The target is a nucleoside 2-deoxyribosyltransferase-like protein from unclassified Dolichocephalovirinae.

Target sequence: MRRKTLHVTPPKRVERPEDDRRPSIFLAGTIDMGLSQDWQAIARRSLEGAASVIYNPRRPDWDSSWEQRLDNMEFREQVNWEMDMIQASDLVFIHFEGDSKSPITLGELYWMLATRPEQVVVSCAPQFWRRGNVEVMCDRIGVPLHTDLYDALDHLHSRL

Starting minibinder sequence: RRFDRARLRRILRRYVDALAAAGYDEDLAEAVLEELLEKYAGENVSRSHLLVRFIHRLQQLGGISEEDGEEQLARLQRRYIDDDEDEDR

Structure prediction before any mutation:
């Protein structure tokens, strides 16, 4: 019997069970609420059975009317959740969609490359507006950069 | 999980047979099987990922639409991955 992968979205905080030796994985990257293919869903399907926990910041109940300020409790909790779960995860999968600017995802890439470069897998579409920056940063640090989401998921599986 | 070539072929054969029975192009599905067999024999991969790659590749070759691909992915996942009896055969 194969143990089910736990899927965790904000605001839920579920740790990897101590008796589950499969890695936990954070899905960092472009979030495009209902306008394009949900790449996080593809990653979830790919990782089912292979990961202990998937931390997915893409939630269907995100409220775009939240003021994105420190004094908005829901927004504050989301940002804190993202930072906490990135730090708690064993691996971070970062994906940049070609039609997005993804400024927070770029910040998360810098953070991971500076602190935990051996625990990150990076996928960046060739049309991403700052692909060149991503290329140079990954090359400088020695982290492989993938162009295709599915090839990046191949690499992630090799690490599991 | 690492699958030897024979086990991987059996896994992928189930997808080919199920898709052909549902009316999709068997020759294209066979081509996908041979491609993935070469790519993944001996590699660390899950059955869930193999199914995701199979459907995506068939879609790239024009053997299935994006919408139908999502439907077949969900159906085959339930039948061959979520049902442990079928996974062992």
């Amino acid at each position: 019997m194969r143990r089910k992968t736990l899927h965790v979205t904000p605001p839920k905080r579920v740790e990897r069970p101590e008796d589950d030796r499969r890695p936990s994985i954070f899905l960092a990257g472009t979030i495009d609420m209902g306008l394009s293919q949900d790449w996080q869903a593809i990653a979830r399907r790919s990782l089912e059975g292979a990961a202990s926990v998937i931390y997915n910041p893409r939630r269907p109940d995100w409220d775009s009317s939240w003021e994105q300020r420190l004094d908005n409790m829901e927004f504050r909790e989301q940002v804190n959740w993202e930072m906490d779960m990135i730090q708690a995860s064993d691996l971070v999968f970062i994906h940049f969609e070609g039609d997005s600017k993804s400024p927070i995802t770029l910040g998360e890439l810098y953070w991971m490359l500076a602190t935990r470069p051996e625990q990150v897998v990076v996928s960046c579409a060739p049309q991403f507006w700052r692909r060149g920056n991503v290329e140079v940063m990954c090359d400088r640090i020695g982290v492989p950069l993938h162009t295709d989401l599915y090839d990046a998921l191949d690499h992630l599986h090799s690490r599991l | 999980r690492r699958f030897d070539r024979a086990r991987l072929r059996r896994i992928l054969r189930r997808y080919v047979d199920a898709l052909a029975a549902a009316g999709y192009d068997e020759d294209l599905a066979e081509a996908v099987l041979e491609e993935l067999l070469e790519k993944y024999a001996g590699e660390n991969v899950s059955r869930s990922h193999l199914l995701v790659r199979f459907i995506h590749r068939l879609q790239q070759l024009g053997g299935i639409s994006e919408e139908d691909g999502e439907e077949q992915l969900a159906r085959l996942q339930r039948r061959y991955i979520d049902d442990d009896e079928d996974e062992d055969r």

All structures and binding outcomes described here come from computational prediction, not from measurement.

## Round 1

Q: How does R53F, in the binder's third helix, affect the design?

A: Predicted binding is sharply reduced, so the starting design remains the template. Binder R53 forms salt bridges with target D151 and D154, lies against target Y150 and hydrogen-bonds to its backbone. Phenylalanine offers neither charge nor a side-chain donor, which probably explains why the variant cannot be placed reliably.

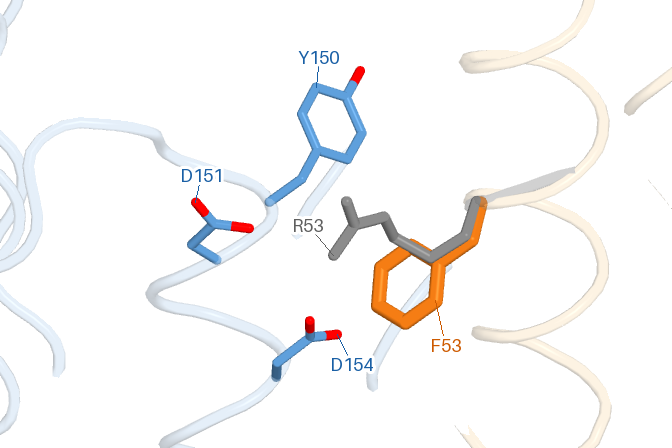
R53F overlaid on the earlier pose, with the old side chain gray, the new one orange, and target Y150, D151 and D154 blue. Each close-up shows one of several predicted models, with close polar atoms joined by dashes; only those that persist from model to model count as bonds in the text.

## Round 2

Q: What follows from H56V/D84F, in helix 3 and the binder's tail?

A: The variant ranks lower. Valine still touches target Y150, as histidine does, while position 84 trades packing against target M1 for a glancing contact with target R2. Either a poorer fit against the tyrosine or the looser tail contact could be responsible.

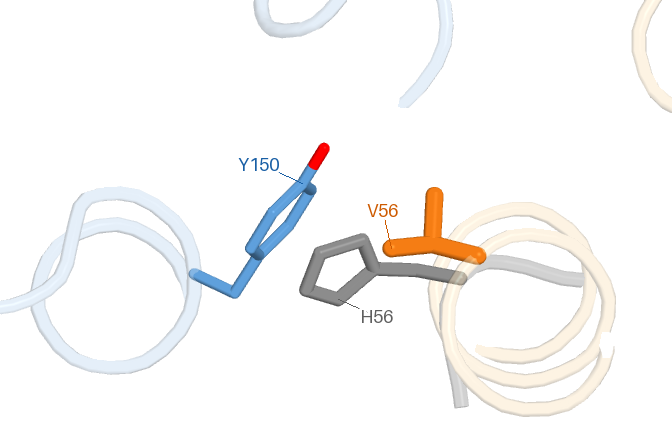
H56V beside target Y150.

## Round 3

Q: How does L73A, in helix 4, compare with the template?

A: It outperforms the template in silico and replaces it. Both side chains rest against target R45, and binder E85 gains contact with target M1. The small, helix-friendly alanine may leave more room for the long arginine side chain.

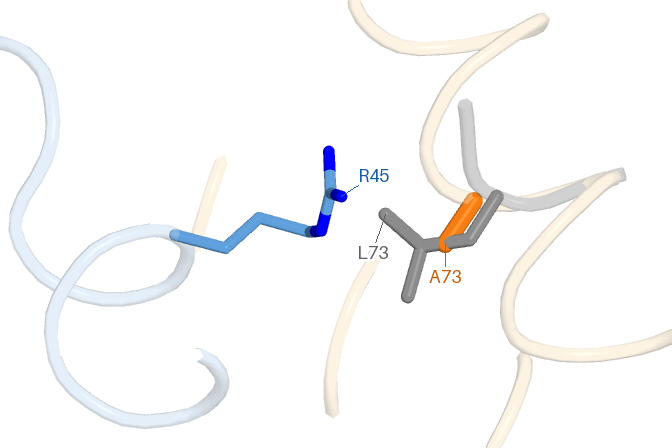
L73A beside target R45.

## Round 4

Q: What is the effect of Y40I/E85K, in helix 2 and the tail?

A: Predicted binding is reduced. Isoleucine loses the tyrosine's hydrogen bond and packing with target D154. Binder E85 contacts target M1 and R2, bonding to the latter's backbone, whereas lysine only grazes M1. Binder R53 also loses its backbone bond to target Y150. The two edits' shares cannot be separated here.

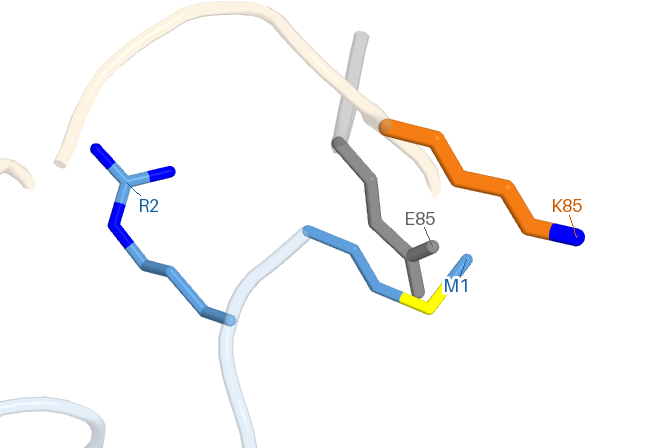
E85K with target M1 and R2.

## Round 5

Q: Where does S48F/E85K, in helix 3 and the tail, rank?

A: Far below the template, with no dependable binding pose. Binder S48 normally hydrogen-bonds to the backbone of target E48. Phenylalanine lacks the hydroxyl and may crowd that backbone, while E85K puts a positive charge where the tail meets target R2. Both could contribute.

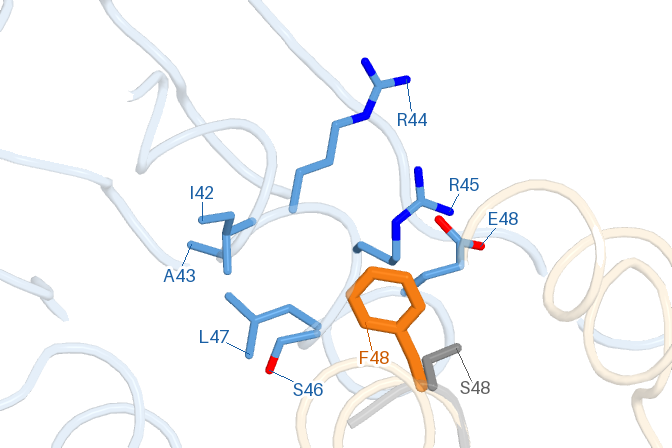
S48F overlaid on the earlier pose, with target residues I42 through E48.

## Round 6

Q: What happens with V52A/Q77R, in helices 3 and 4?

A: A much weaker binder is expected, and its placement is uncertain. In the template, V52 nestles against target R45, S46 and Y150, and Q77 hydrogen-bonds to that same R45. Alanine may underfill the patch, and the new arginine may repel the target's.

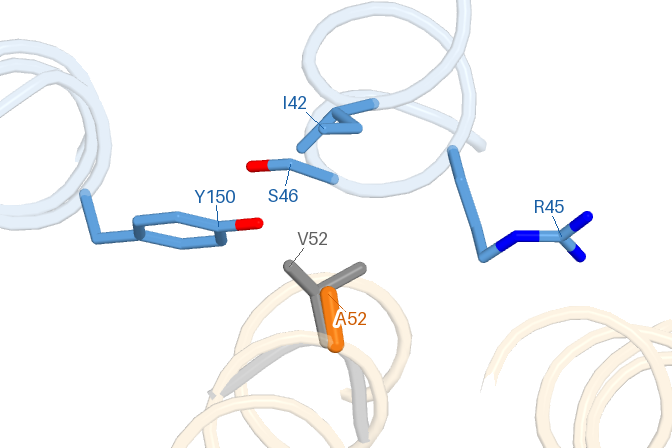
V52A overlaid on the earlier pose, with target I42, R45, S46 and Y150.

## Round 7

Q: How does R53H fare in helix 3?

A: It is far inferior by the score. Histidine keeps the packing against target Y150 but loses the backbone bond and the salt bridges to target D151 and D154; binder E85 also leaves target M1. Shorter and mostly neutral, histidine suggests that packing alone is not enough here.

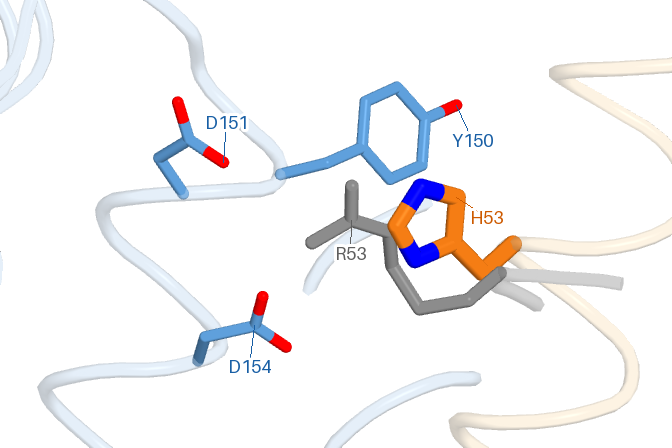
R53H with target Y150, D151 and D154.

## Round 8

Q: What does R89I do at the binder's C-terminus?

A: Predicted binding is essentially unchanged, and the template stays. Neither side chain holds a lasting contact with the target, which plausibly makes the chemistry here unimportant. Binder E85 loses its packing against target M1 at no evident cost.

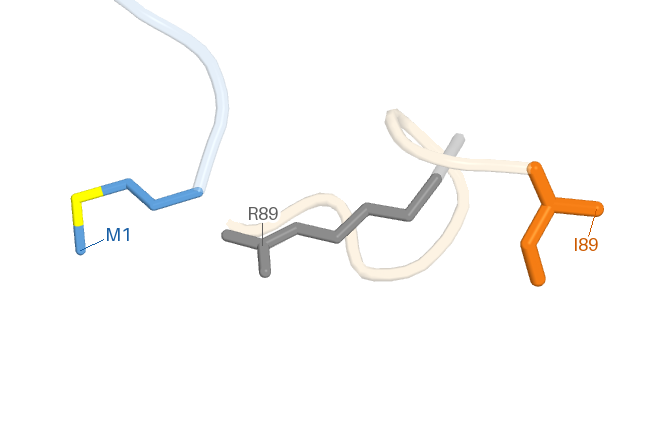
R89I with target M1.

## Round 9

Q: How does the tail edit D88E rank?

A: About level with the template, so it is not kept. Binder D88 forms a salt bridge with target R2 that the longer glutamate does not maintain, and binder E85 slips off target M1. These tail contacts appear to contribute little.

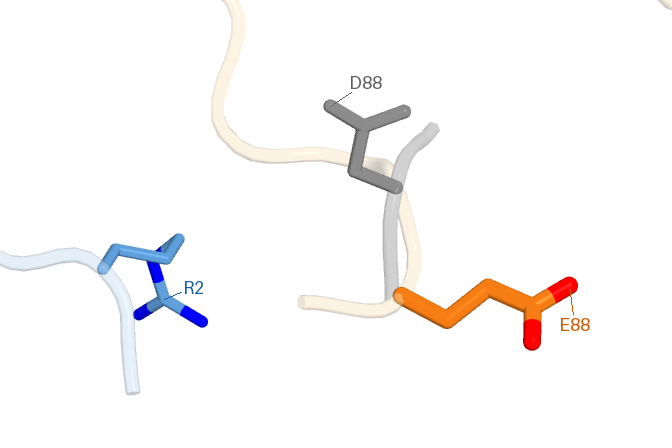
D88E with target R2.

## Round 10

Q: What comes of E85R/R89K, both in the tail?

A: The variant performs much like the template in silico and is set aside. Arginine at 85 merely brushes target M1, giving up the packing and backbone bond with target R2. Position 89 remains unengaged. Even a charge reversal at 85 seems tolerable, which points toward Y40I and S48F as the likelier problems in rounds 4 and 5.

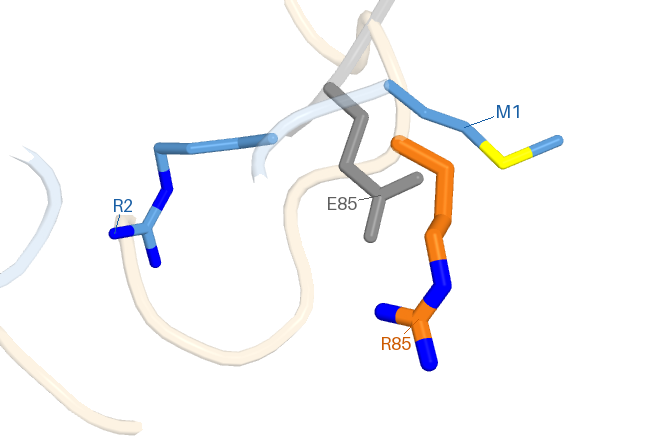
E85R with target M1 and R2.

## Round 11

Q: How does the design respond to E70D/Q77V in helix 4?

A: Predicted binding stays about the same, and the template is retained. Either acid at 70 only skims target R45. Valine at 77 replaces a hydrogen bond to R45 with packing against target R45 and E48. Binder I81 also reaches E48, while binder E85 leaves target M1. The gains may offset the losses.

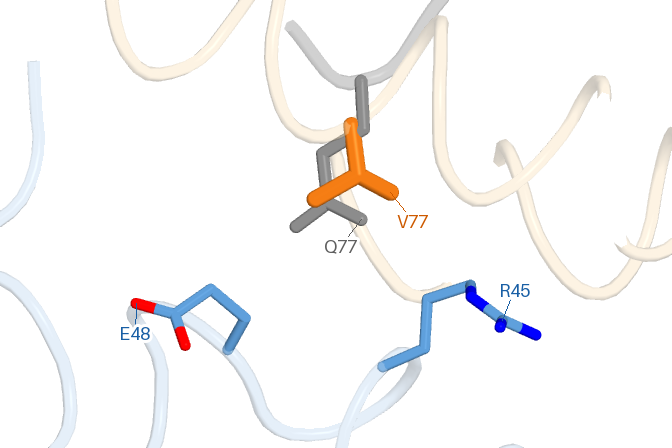
Q77V with target R45 and E48.

## Round 12

Q: What is the result of A73L/Q77R, also in helix 4?

A: It underperforms in silico. Leucine still contacts target R45 but undoes the favorable edit of round 3. Arginine at 77 loses the hydrogen bond to R45 and lies against target E48, near the like charge of target R2. Both edits may hurt, despite a new salt bridge from binder E87 to R2.

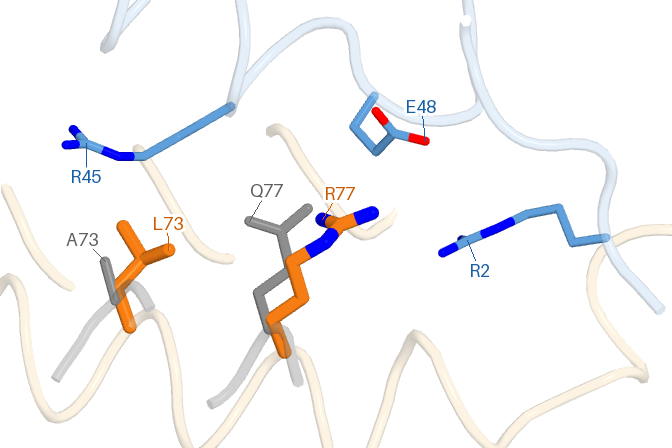
A73L/Q77R with target R2, R45 and E48.

## Round 13

Q: Where does the tail edit E85I leave the design?

A: At roughly the same rank, so the template stands. Isoleucine gives up the contacts with target M1 and R2. Elsewhere, binder H56 gains a hydrogen bond to target Y150, and binder D82 approaches the like-charged target E48. Again, the contacts of position 85 look dispensable.

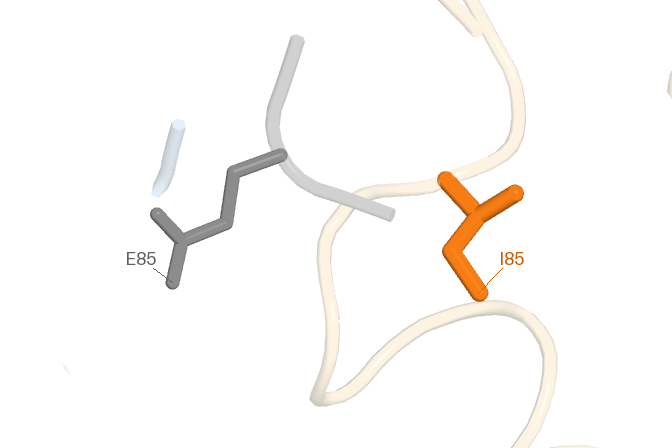
E85I with the old binder overlaid on the new pose and no target residue near enough to draw.

## Round 14

Q: How does Y40R/S48Q, in helices 2 and 3, perform?

A: It is inferior by the score. Arginine makes a salt bridge with target D154 in place of tyrosine's hydrogen bond and packing, and glutamine touches target E48 without serine's backbone bond. Binder K39 loses its salt bridge to D154, and binder N44 its bond to the backbone of target H157. One new charge pair apparently does not repay these losses.

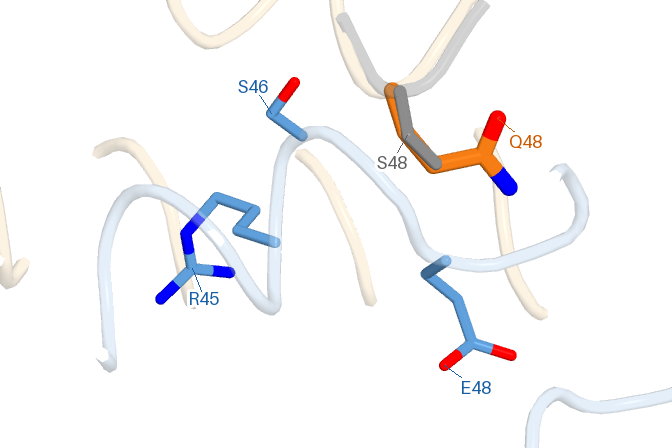
S48Q with target R45, S46 and E48.

## Round 15

Q: What does R53E, in helix 3, do to predicted binding?

A: It reduces it greatly, leaving no trustworthy pose. Glutamate puts a negative charge where arginine pairs with target D151 and D154, so repulsion is likely. Since phenylalanine and histidine also fare badly, the common cause is probably the loss of arginine's reach, charge and hydrogen bonding.

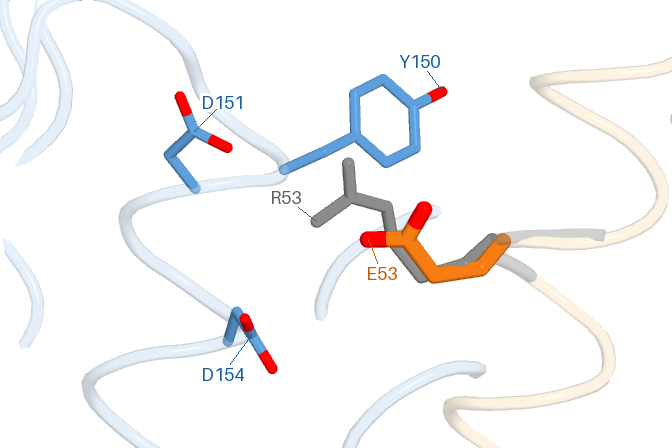
R53E with target Y150, D151 and D154.

## Round 16

Q: What happens with R1P/S46T, at the binder's N-terminus and in the loop before helix 3?

A: Predicted binding is improved, and this becomes the template. Threonine keeps serine's hydrogen bond to the backbone of target S46 and adds packing against target A50 and H157. Binder Q77 gains packing with target R45, although binder S48 loses its bond to target E48 and binder E85 its packing with target M1. Position 1 has no stable contact either way, so threonine's extra methyl is a plausible cause, but neither edit is tested alone.

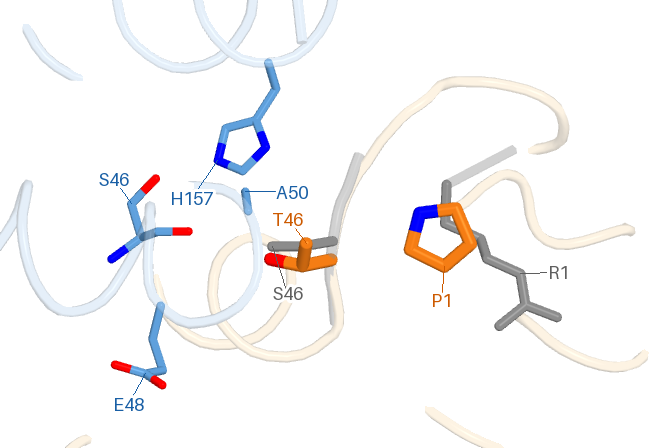
R1P/S46T with target S46, E48, A50 and H157.

## Round 17

Q: How does V52F/R53T, in helix 3, compare?

A: It ranks far lower, and no reliable complex emerges. Phenylalanine may be too large for valine's place against target R45, S46 and Y150, while threonine cannot form salt bridges with target D151 and D154. Losing binder R53 could suffice, so little can be concluded about V52F itself.

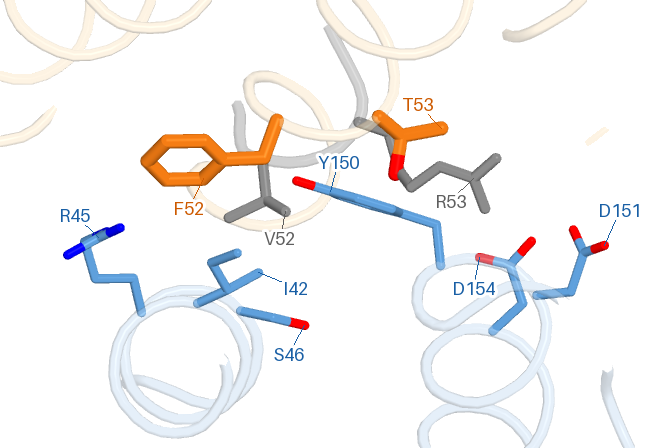
V52F/R53T with target I42, R45, S46, Y150, D151 and D154.

## Round 18

Q: What is the effect of A18G/S65T, in helix 1 and the loop before helix 4?

A: The variant is expected to be a stronger binder, and both edits are kept. Neither position engages the target steadily before or after, and binder Q77 loses its packing against target R45. The contacts do not explain this gain.

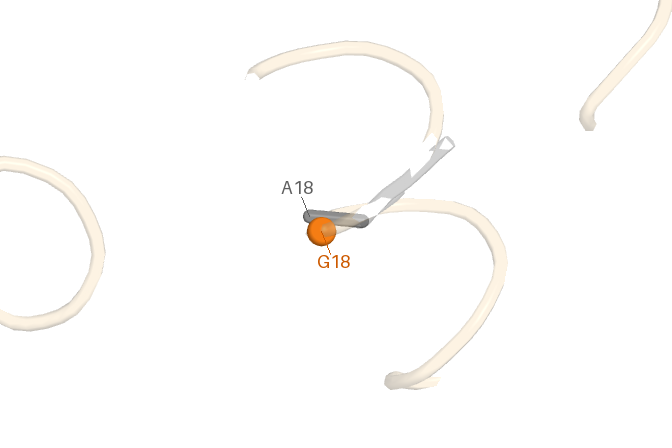
A18G, with no target residue near enough to draw.

## The final design

The best design is that of round 18. It carries R1P/A18G/S46T/S65T/L73A, ranks far above the start and has a confidently predicted interface.

Final sequence: PRFDRARLRRILRRYVDGLAAAGYDEDLAEAVLEELLEKYAGENVTRSHLLVRFIHRLQQLGGITEEDGEEQAARLQRRYIDDDEDEDR

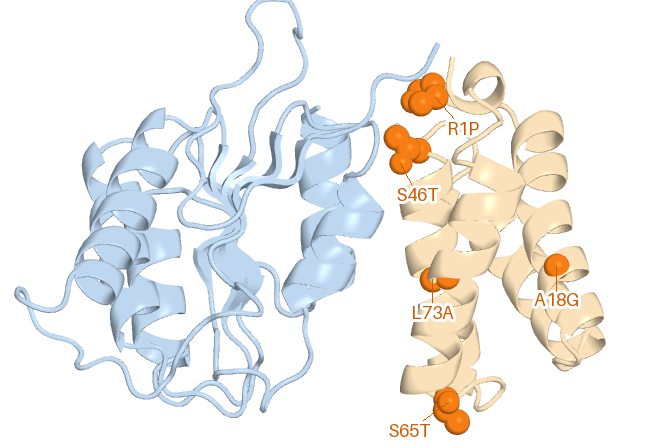
The final complex, with the target pale blue, the binder pale orange and side chains that differ from the start as orange spheres.

## What this target wants

The predictions favor an interface centered on binder helix 3, above all an arginine at 53 that engages target Y150, D151 and D154. Aromatic or acidic replacements there sharply reduce predicted binding. Nearby, binder H49 hydrogen-bonds to target S46 and D154, binder V52 fits against target R45, S46 and Y150, and binder H56 leans on Y150. These look worth keeping, although H49 is never edited and the other two change only in pairs.

Around this core, the favored designs have tyrosine at 40 for target D154, an unedited asparagine at 44 for the backbone of target H157 and L160, and threonine at 46 against H157. They keep small residues at 48 and 73: serine at the first, and alanine facing target R45 at the second. Position 77 appears to accept glutamine or valine.

Paired edits suggest avoiding larger side chains at binder position 48, and arginine at 77 near the basic target R2 and R45. The binder's tail positions 85, 88 and 89 tolerate change, and their contacts seem to add little to predicted binding.